# Side-chain requirements of a minibinder against a tail tube GTA-gp10-like protein

The chosen site on the tail tube GTA-gp10-like protein poses a problem of mixed chemistry. Its largely helical surface exposes aliphatic and aromatic side chains alongside charged ones, many of them acidic. A binder must cover nonpolar surface without stripping water from charges that it cannot pair.

The target sequence is: MAIEEKPFPLDVNEARGEVALWVDDVPLVLAAEMGRLSAVSTRLQCKSLNDLFLRLSDVEAAATVAGIELLTVKGKPLEAITKLKLKHFGDCRVAFLAVLAHHFDGEDPGNVEAADKAA

The starting design, a helical minibinder of 63 residues, is: SRRLTEEERRQIRKYIRKLRERVRRTGSPSAKALLRQYIKLLRRPESWSPEIIEAMLRFIASQ

In silico complex, binder last:
């Protein structure tokens, strides 16, 4: 069956790990740049990367709002937040995990060795 | 590196099927992006840190 997907109205650079997300009718583009991840981690007072993953992947209002506000690189995150309901949290969690997983993609030679050198 | 057990592989394949169905039904671009990541995990788990593998498996369990 050849059903075409609804086109996403913002430019999404998938090579840079950007992830498209709809909150209601508000399109957003998310990115997990290190500065943005640091901002989310600071806002949520995370103690580790694993803690950040848990907070963003859970059904939690404060973490979801922080993720939308701080990880959005295109779109209107404040408008999305005003329309955010519990039924949207599932797709938000999916988007957050997708953008975080790209940041730690196994093709990056630094998953293990670069982390060792940085320490 | 961390290997996946047979049970873990079954859980990931099951979630991949759920994500494919969600993409088909809704067109969710975020579901499509996550689907790609779980396919990569299943194909080459040794390329991921154990902590990230655990986080991704925990996510499946919470669905």
């Amino acid at each position: 069956m050849a059903i075409e997907e609804k086109p996403f109205p913002l430019d999404v650079n998938e090579a840079r790990g950007e992830v498209a997300l709809w909150v209601d009718d508000v399109p957003l583009v998310l990115a997990a740049e290190m500065g943005r991840l640091s901002a989310v981690s600071t806002r949520l007072q995370c103690k580790s990367l694993n803690d950040l993953f848990l907070r963003l992947s859970d059904v939690e209002a404060a973490a979801t709002v922080a993720g939308i506000e701080l990880l959005t690189v295109k779109g209107k995150p404040l408008e999305a937040i005003t329309k955010l309901k519990l039924k949207h949290f599932g797709d938000c969690r999916v988007a957050f995990l997708a953008v975080l997983a790209h940041h730690f993609d196994g093709e990056d030679p630094g998953n293990v060795e670069a982390a060792d050198k940085a320490a | 590196s961390r290997r996946l057990t047979e049970e873990e592989r079954r859980q990931i394949r099951k979630y991949i099927r759920k994500l494919r169905e969600r993409v088909r039904r809704t067109g969710s671009p975020s579901a499509k992006a996550l689907l790609r990541q779980y396919i990569k995990l299943l194909r080459r788990p040794e390329s991921w840190s154990p902590e990230i593998i655990e986080a991704m498996l925990r996510f499946i369990a919470s669905q």

The binder meets the target mainly through its second and third helices. Each round changes the best design so far, called the current lead, and is judged against it; changed positions always belong to the binder. All structures and outcomes described here are predictions from models, untested by experiment.

## 1. Position 30

Changing S to P at position 30 is predicted to improve binding. Near the start of helix 2, the serine forms a backbone hydrogen bond with target A20, hydrogen-bonds to D91 and touches A95. Proline gives up those bonds and rests against target L21, D91, V94 and A95. Its ring probably offers a broader nonpolar fit, and may also steady the first helical turn. This variant becomes the current lead.

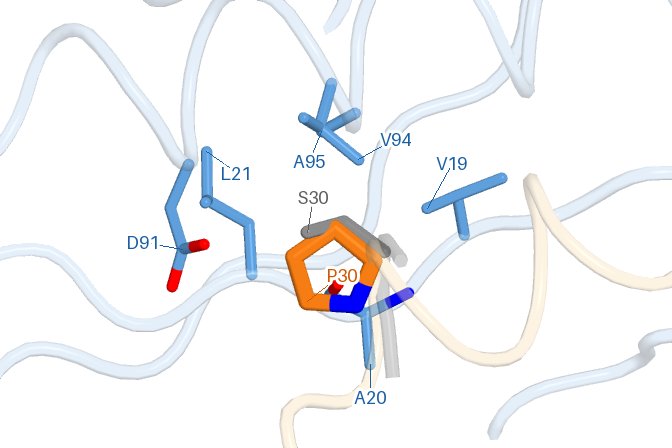
S to P at binder position 30, with the old side chain in gray, the new one in orange and target residues, including A20, L21, D91, V94 and A95, in blue. Here and below, any dashes link polar atoms that lie close in one sampled model; only those that persist from model to model count as bonds in the text.

## 2. Position 34

With L to W at position 34, the design ranks far worse. The leucine, on helix 2, sits against target V94, L97 and A98, whereas the tryptophan variant cannot be placed on the target with confidence. The indole is probably too large for this space, and leucine stays.

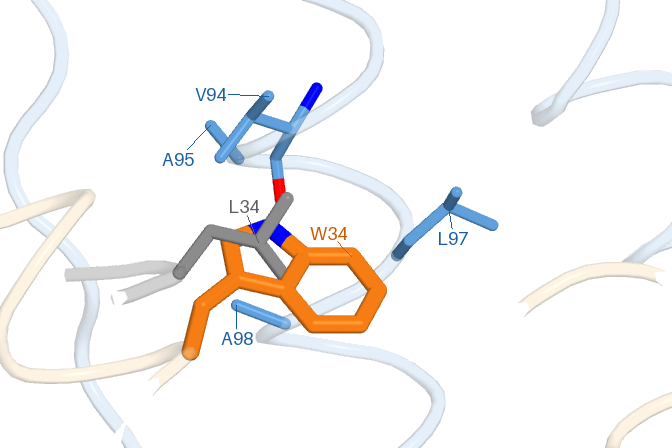
L to W at position 34, beside target V94, A95, L97 and A98.

## 3. Positions 33 and 40

Together, A to I at position 33 and K to N at position 40 are predicted to impair binding severely. In helix 2 of the current lead, A33 lies against target V19, while K40 only grazes target D105. The variant has no reliable bound arrangement. Crowding by isoleucine and loss of a positive charge near an acid are both plausible causes, but their effects cannot be separated. Neither change is kept.

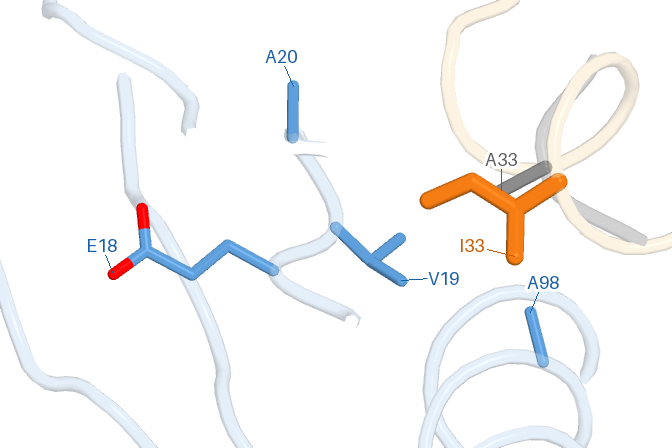
A to I at position 33, with the variant overlaid on the earlier design's pose, near target E18, V19, A20 and A98.

## 4. Position 37

The change of Q to I at position 37 ranks far worse and is discarded. Glutamine reaches from helix 2 to target A101 and H102; with isoleucine, no dependable complex emerges. A side chain that branches close to the backbone and lacks a polar tip may fit this spot poorly.

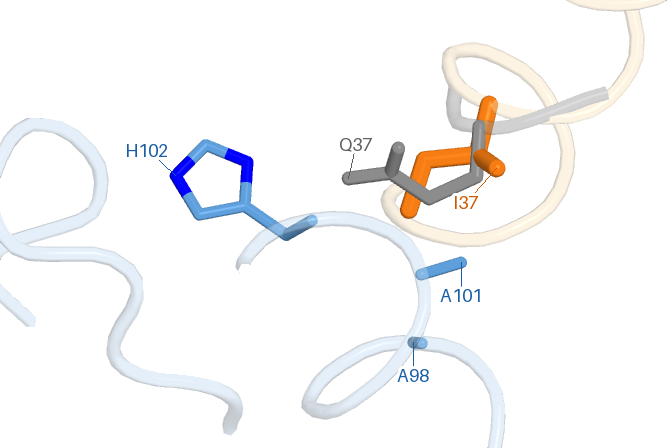
Q to I at position 37, with target A98, A101 and H102.

## 5. Position 31

Changing A to F at position 31 leaves the ranking about the same. The alanine, in helix 2, scarcely reaches target V94, and phenylalanine makes fuller contact with it. Elsewhere, binder R22 loses its salt bridge to target D91, and binder Y38 leaves target L97. The gain and the losses may cancel, and the current lead retains alanine.

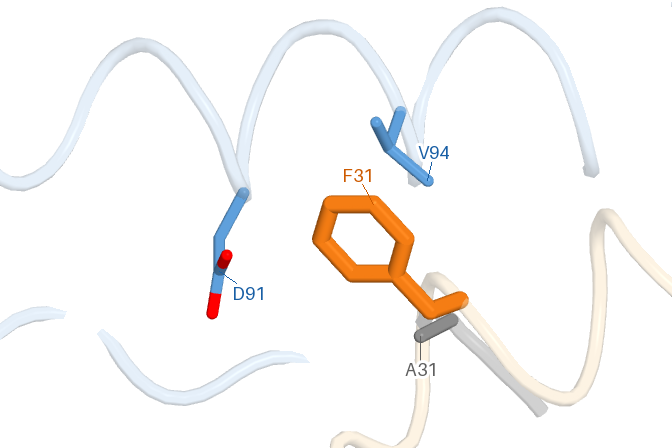
A to F at position 31, near target D91 and V94.

## 6. Position 47

The design with S to R at position 47 ranks better. This loop residue keeps its backbone hydrogen bond to target G106, and arginine adds a salt bridge to target E107. A long, positively charged side chain appears well suited to this acidic target loop. The change is carried forward alongside P30.

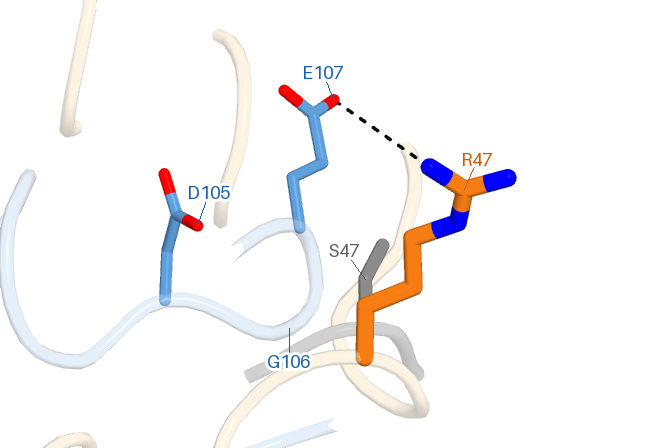
S to R at position 47, beside target D105, G106 and E107.

## 7. Position 38

Changing Y to T at position 38 is predicted to impair binding greatly. Tyrosine extends from helix 2 to target L97, but threonine makes no lasting target contact. Binder M56 also shifts from target A101 to F53, and binder F59 loses target V94. The large ring may therefore support the packing of helix 3 as well as making its own contact. Tyrosine is retained.

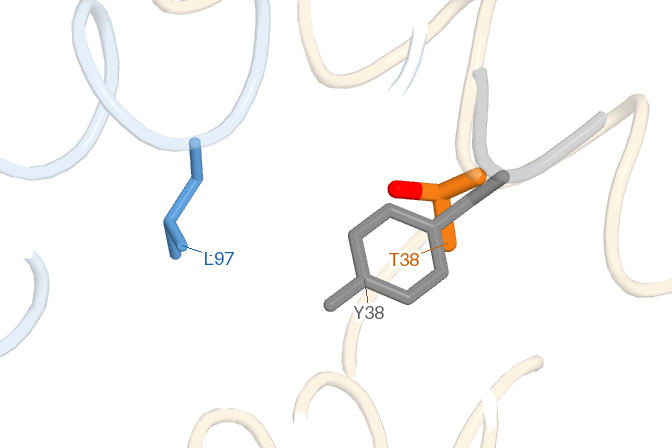
Y to T at position 38, with target L97.

## 8. Position 56

With M to E at position 56, the variant ranks far worse. Methionine in helix 3 lies against target A101, and the glutamate variant yields no trustworthy placement. The likely cost is that of forcing a carboxylate into nonpolar surroundings, so methionine remains.

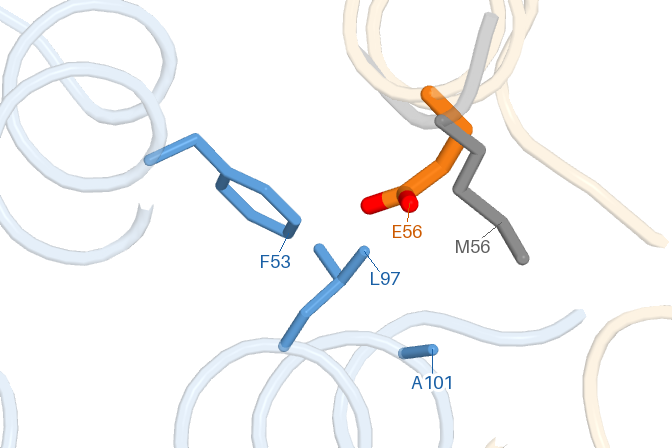
M to E at position 56, with the variant overlaid on the earlier design's pose, near target F53, L97 and A101.

## 9. Positions 28 and 63

Pairing S to H at position 28 with Q to P at position 63 gives a design that ranks far worse. Histidine preserves the loop serine's hydrogen bond to target D91 and also presses against that residue, while position 63 only brushes target R93 in either form. However, binder P29 loses target W22, binder P30 loses target D91, and binder R58 loses a hydrogen bond to target N50. The bulkier histidine may displace the start of helix 2, although neither change is isolated. Both are dropped.

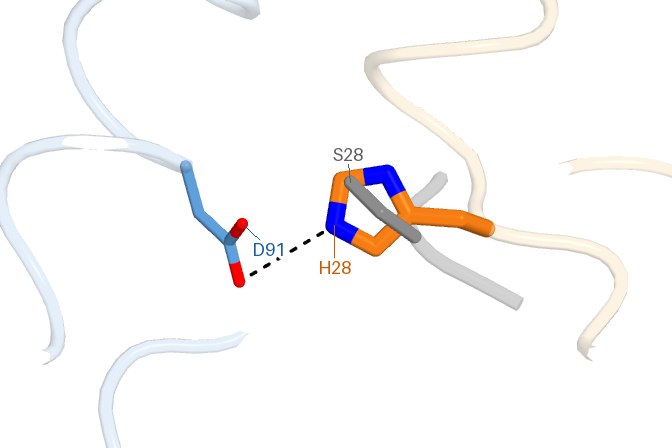
S to H at position 28, beside target D91.

## 10. Position 37

The change of Q to N at position 37 is predicted to impair binding sharply. Asparagine still touches target A101 and adds a hydrogen bond to the backbone of A98, but no longer reaches H102. Since isoleucine also fares badly, the position seems to need glutamine's combination of length, flexibility and polarity. The current lead stands.

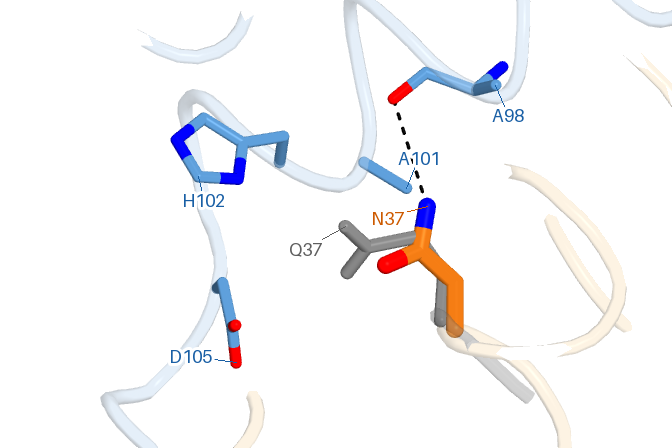
Q to N at position 37, among target A98, A101, H102 and D105.

## 11. Positions 38 and 58

A variant carrying Y to L at position 38 and R to A at position 58 ranks worse and is set aside. Neither new residue holds a target contact, so the tyrosine's packing against target L97 disappears, as do the arginine's hydrogen bond to target N50 and its contact with L54. Binder M56 and F59 shift as in round 7, again suggesting a supporting role for tyrosine. The contacts do not explain why this pair costs less than threonine alone.

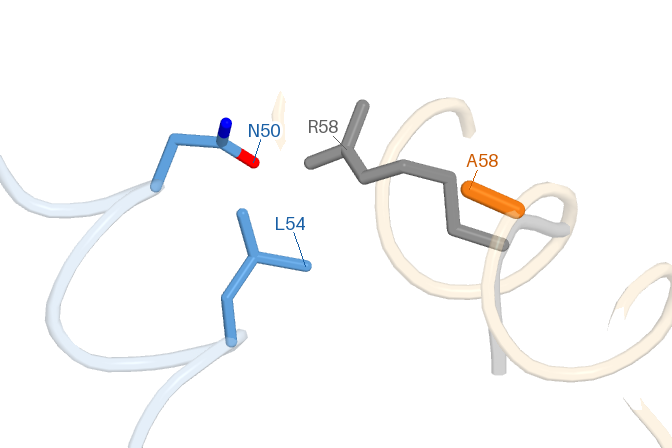
R to A at position 58, near target N50 and L54.

## 12. Positions 51 and 52

Jointly, E to M at position 51 and I to M at position 52 are predicted to improve binding. In helix 3, the glutamate has no stable target partner, whereas M51 meets target L49 and F53. M52 keeps the isoleucine's contacts with target F53 and F104 and extends to L100 and A101. Flexible nonpolar chains probably cover this hydrophobic patch more fully, though the credit belongs to the pair. Binder Q37 loses target H102, suggesting that this contact alone does not explain glutamine's value. Both methionines enter the current lead.

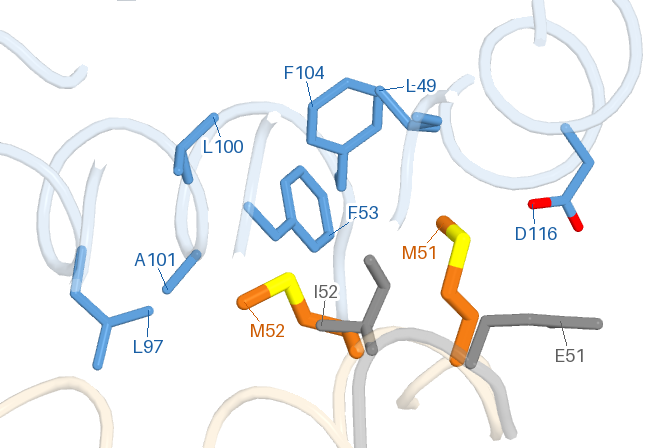
E to M at position 51 and I to M at position 52, with target residues including L49, F53, L100, A101 and F104.

## 13. Positions 22 and 59

The combination of R to V at position 22 and F to Y at position 59 ranks far worse. Valine removes the salt bridge from helix 1 to target D91. In helix 3, phenylalanine touches target S57, R93, V94 and L97, of which tyrosine keeps only L97. Binder Q37 regains target H102, but binder Y38 leaves target L97 and binder S62 loses its hydrogen bond to target R93. Either change could contribute, and neither is adopted.

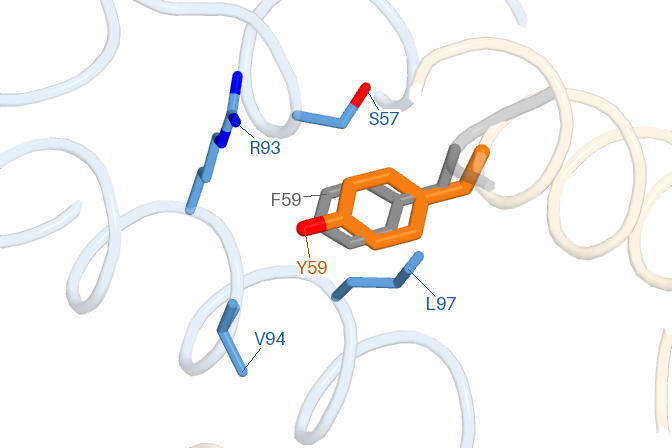
F to Y at position 59 in the paired variant, with target S57, R93, V94 and L97.

## 14. Position 59

On its own, F to Y at position 59 is predicted to impair binding. Tyrosine holds target S57, R93 and L97 but loses V94, and the hydrogen bonds from binder R58 to target N50 and from binder S62 to target R93 disappear. The added hydroxyl may nudge helix 3 out of place. The milder penalty than in round 13 suggests that replacing binder R22 adds a cost there. Phenylalanine is kept.

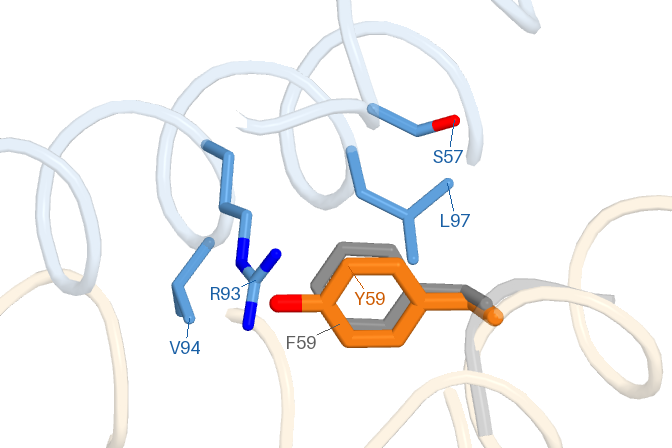
F to Y at position 59 alone, with target S57, R93, V94 and L97.

## 15. Position 49

Changing S to P at position 49 leaves predicted binding essentially unchanged. The loop serine just skims target F104, and proline settles against it. This may add little because binder M52 already contacts that ring. The change is not carried forward.

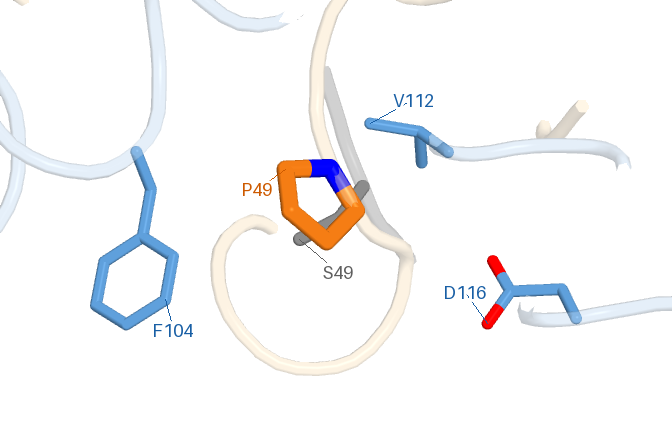
S to P at position 49, near target F104, V112 and D116.

## 16. Position 32

With K to R at position 32, the design ranks about level with the current lead. The lysine in helix 2 has no persistent target contact, while arginine forms a salt bridge with target E5. An ion pair with a potentially mobile terminal loop may offer little net gain, and lysine stays.

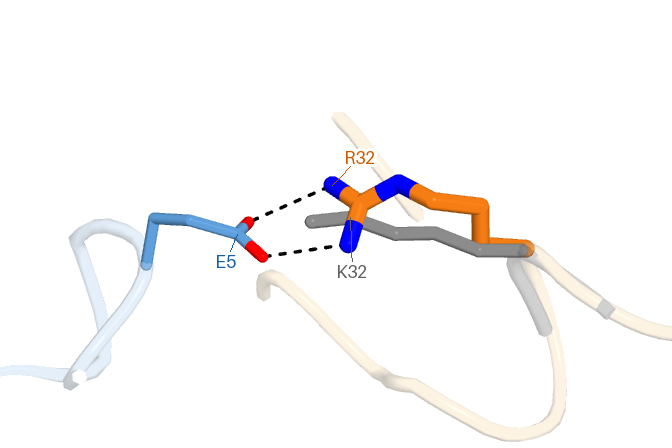
K to R at position 32, with target E5.

## The resulting design and the demands of the site

The best design is that of round 12, which ranks far better than the start and carries P30, R47, M51 and M52.

Its sequence is: SRRLTEEERRQIRKYIRKLRERVRRTGSPPAKALLRQYIKLLRRPERWSPMMIEAMLRFIASQ

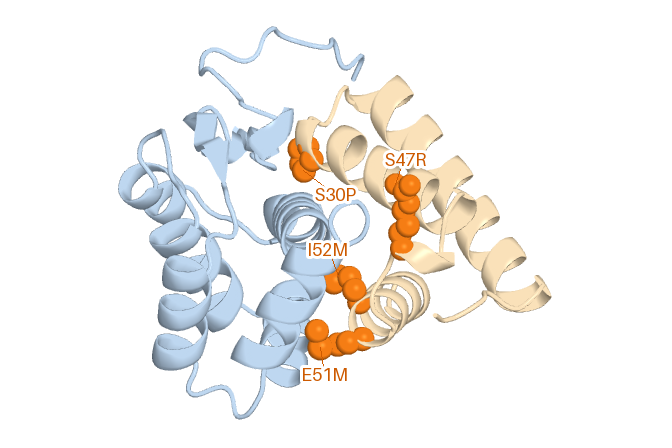
The whole final complex, with the target in pale blue, the binder in pale orange and side chains that differ from the start as orange spheres.

The interface is modelled with confidence, and the predictions favor closely fitted nonpolar side chains at its centre. Binder P30, L34, Y38 and F59 cover the target surface around V94 and L97, with proline at the helix start, a medium aliphatic chain at 34 and aromatic rings at 38 and 59. Binder methionines 51, 52 and 56 extend the coverage across target L49, F53, L100, A101 and F104, and glutamine is preferred at binder position 37.

Around this centre, the favored design pairs binder R22 and S28 with target D91, binder R58 with target N50, and binder S62 with target R93. Arginine is also favored at binder position 47, although in the final model it rests against target G106 without the earlier salt bridge.

The predictions argue against tryptophan at binder position 34, isoleucine or asparagine at 37, a small residue at 38, a negative charge at 56 and a ring hydroxyl at 59. Extra bulk at 28 and 33 is suspect, though only from paired changes. An added contact need not improve the ranking, as positions 31, 32 and 49 show, and the predictions favor extending coverage while preserving the central packing.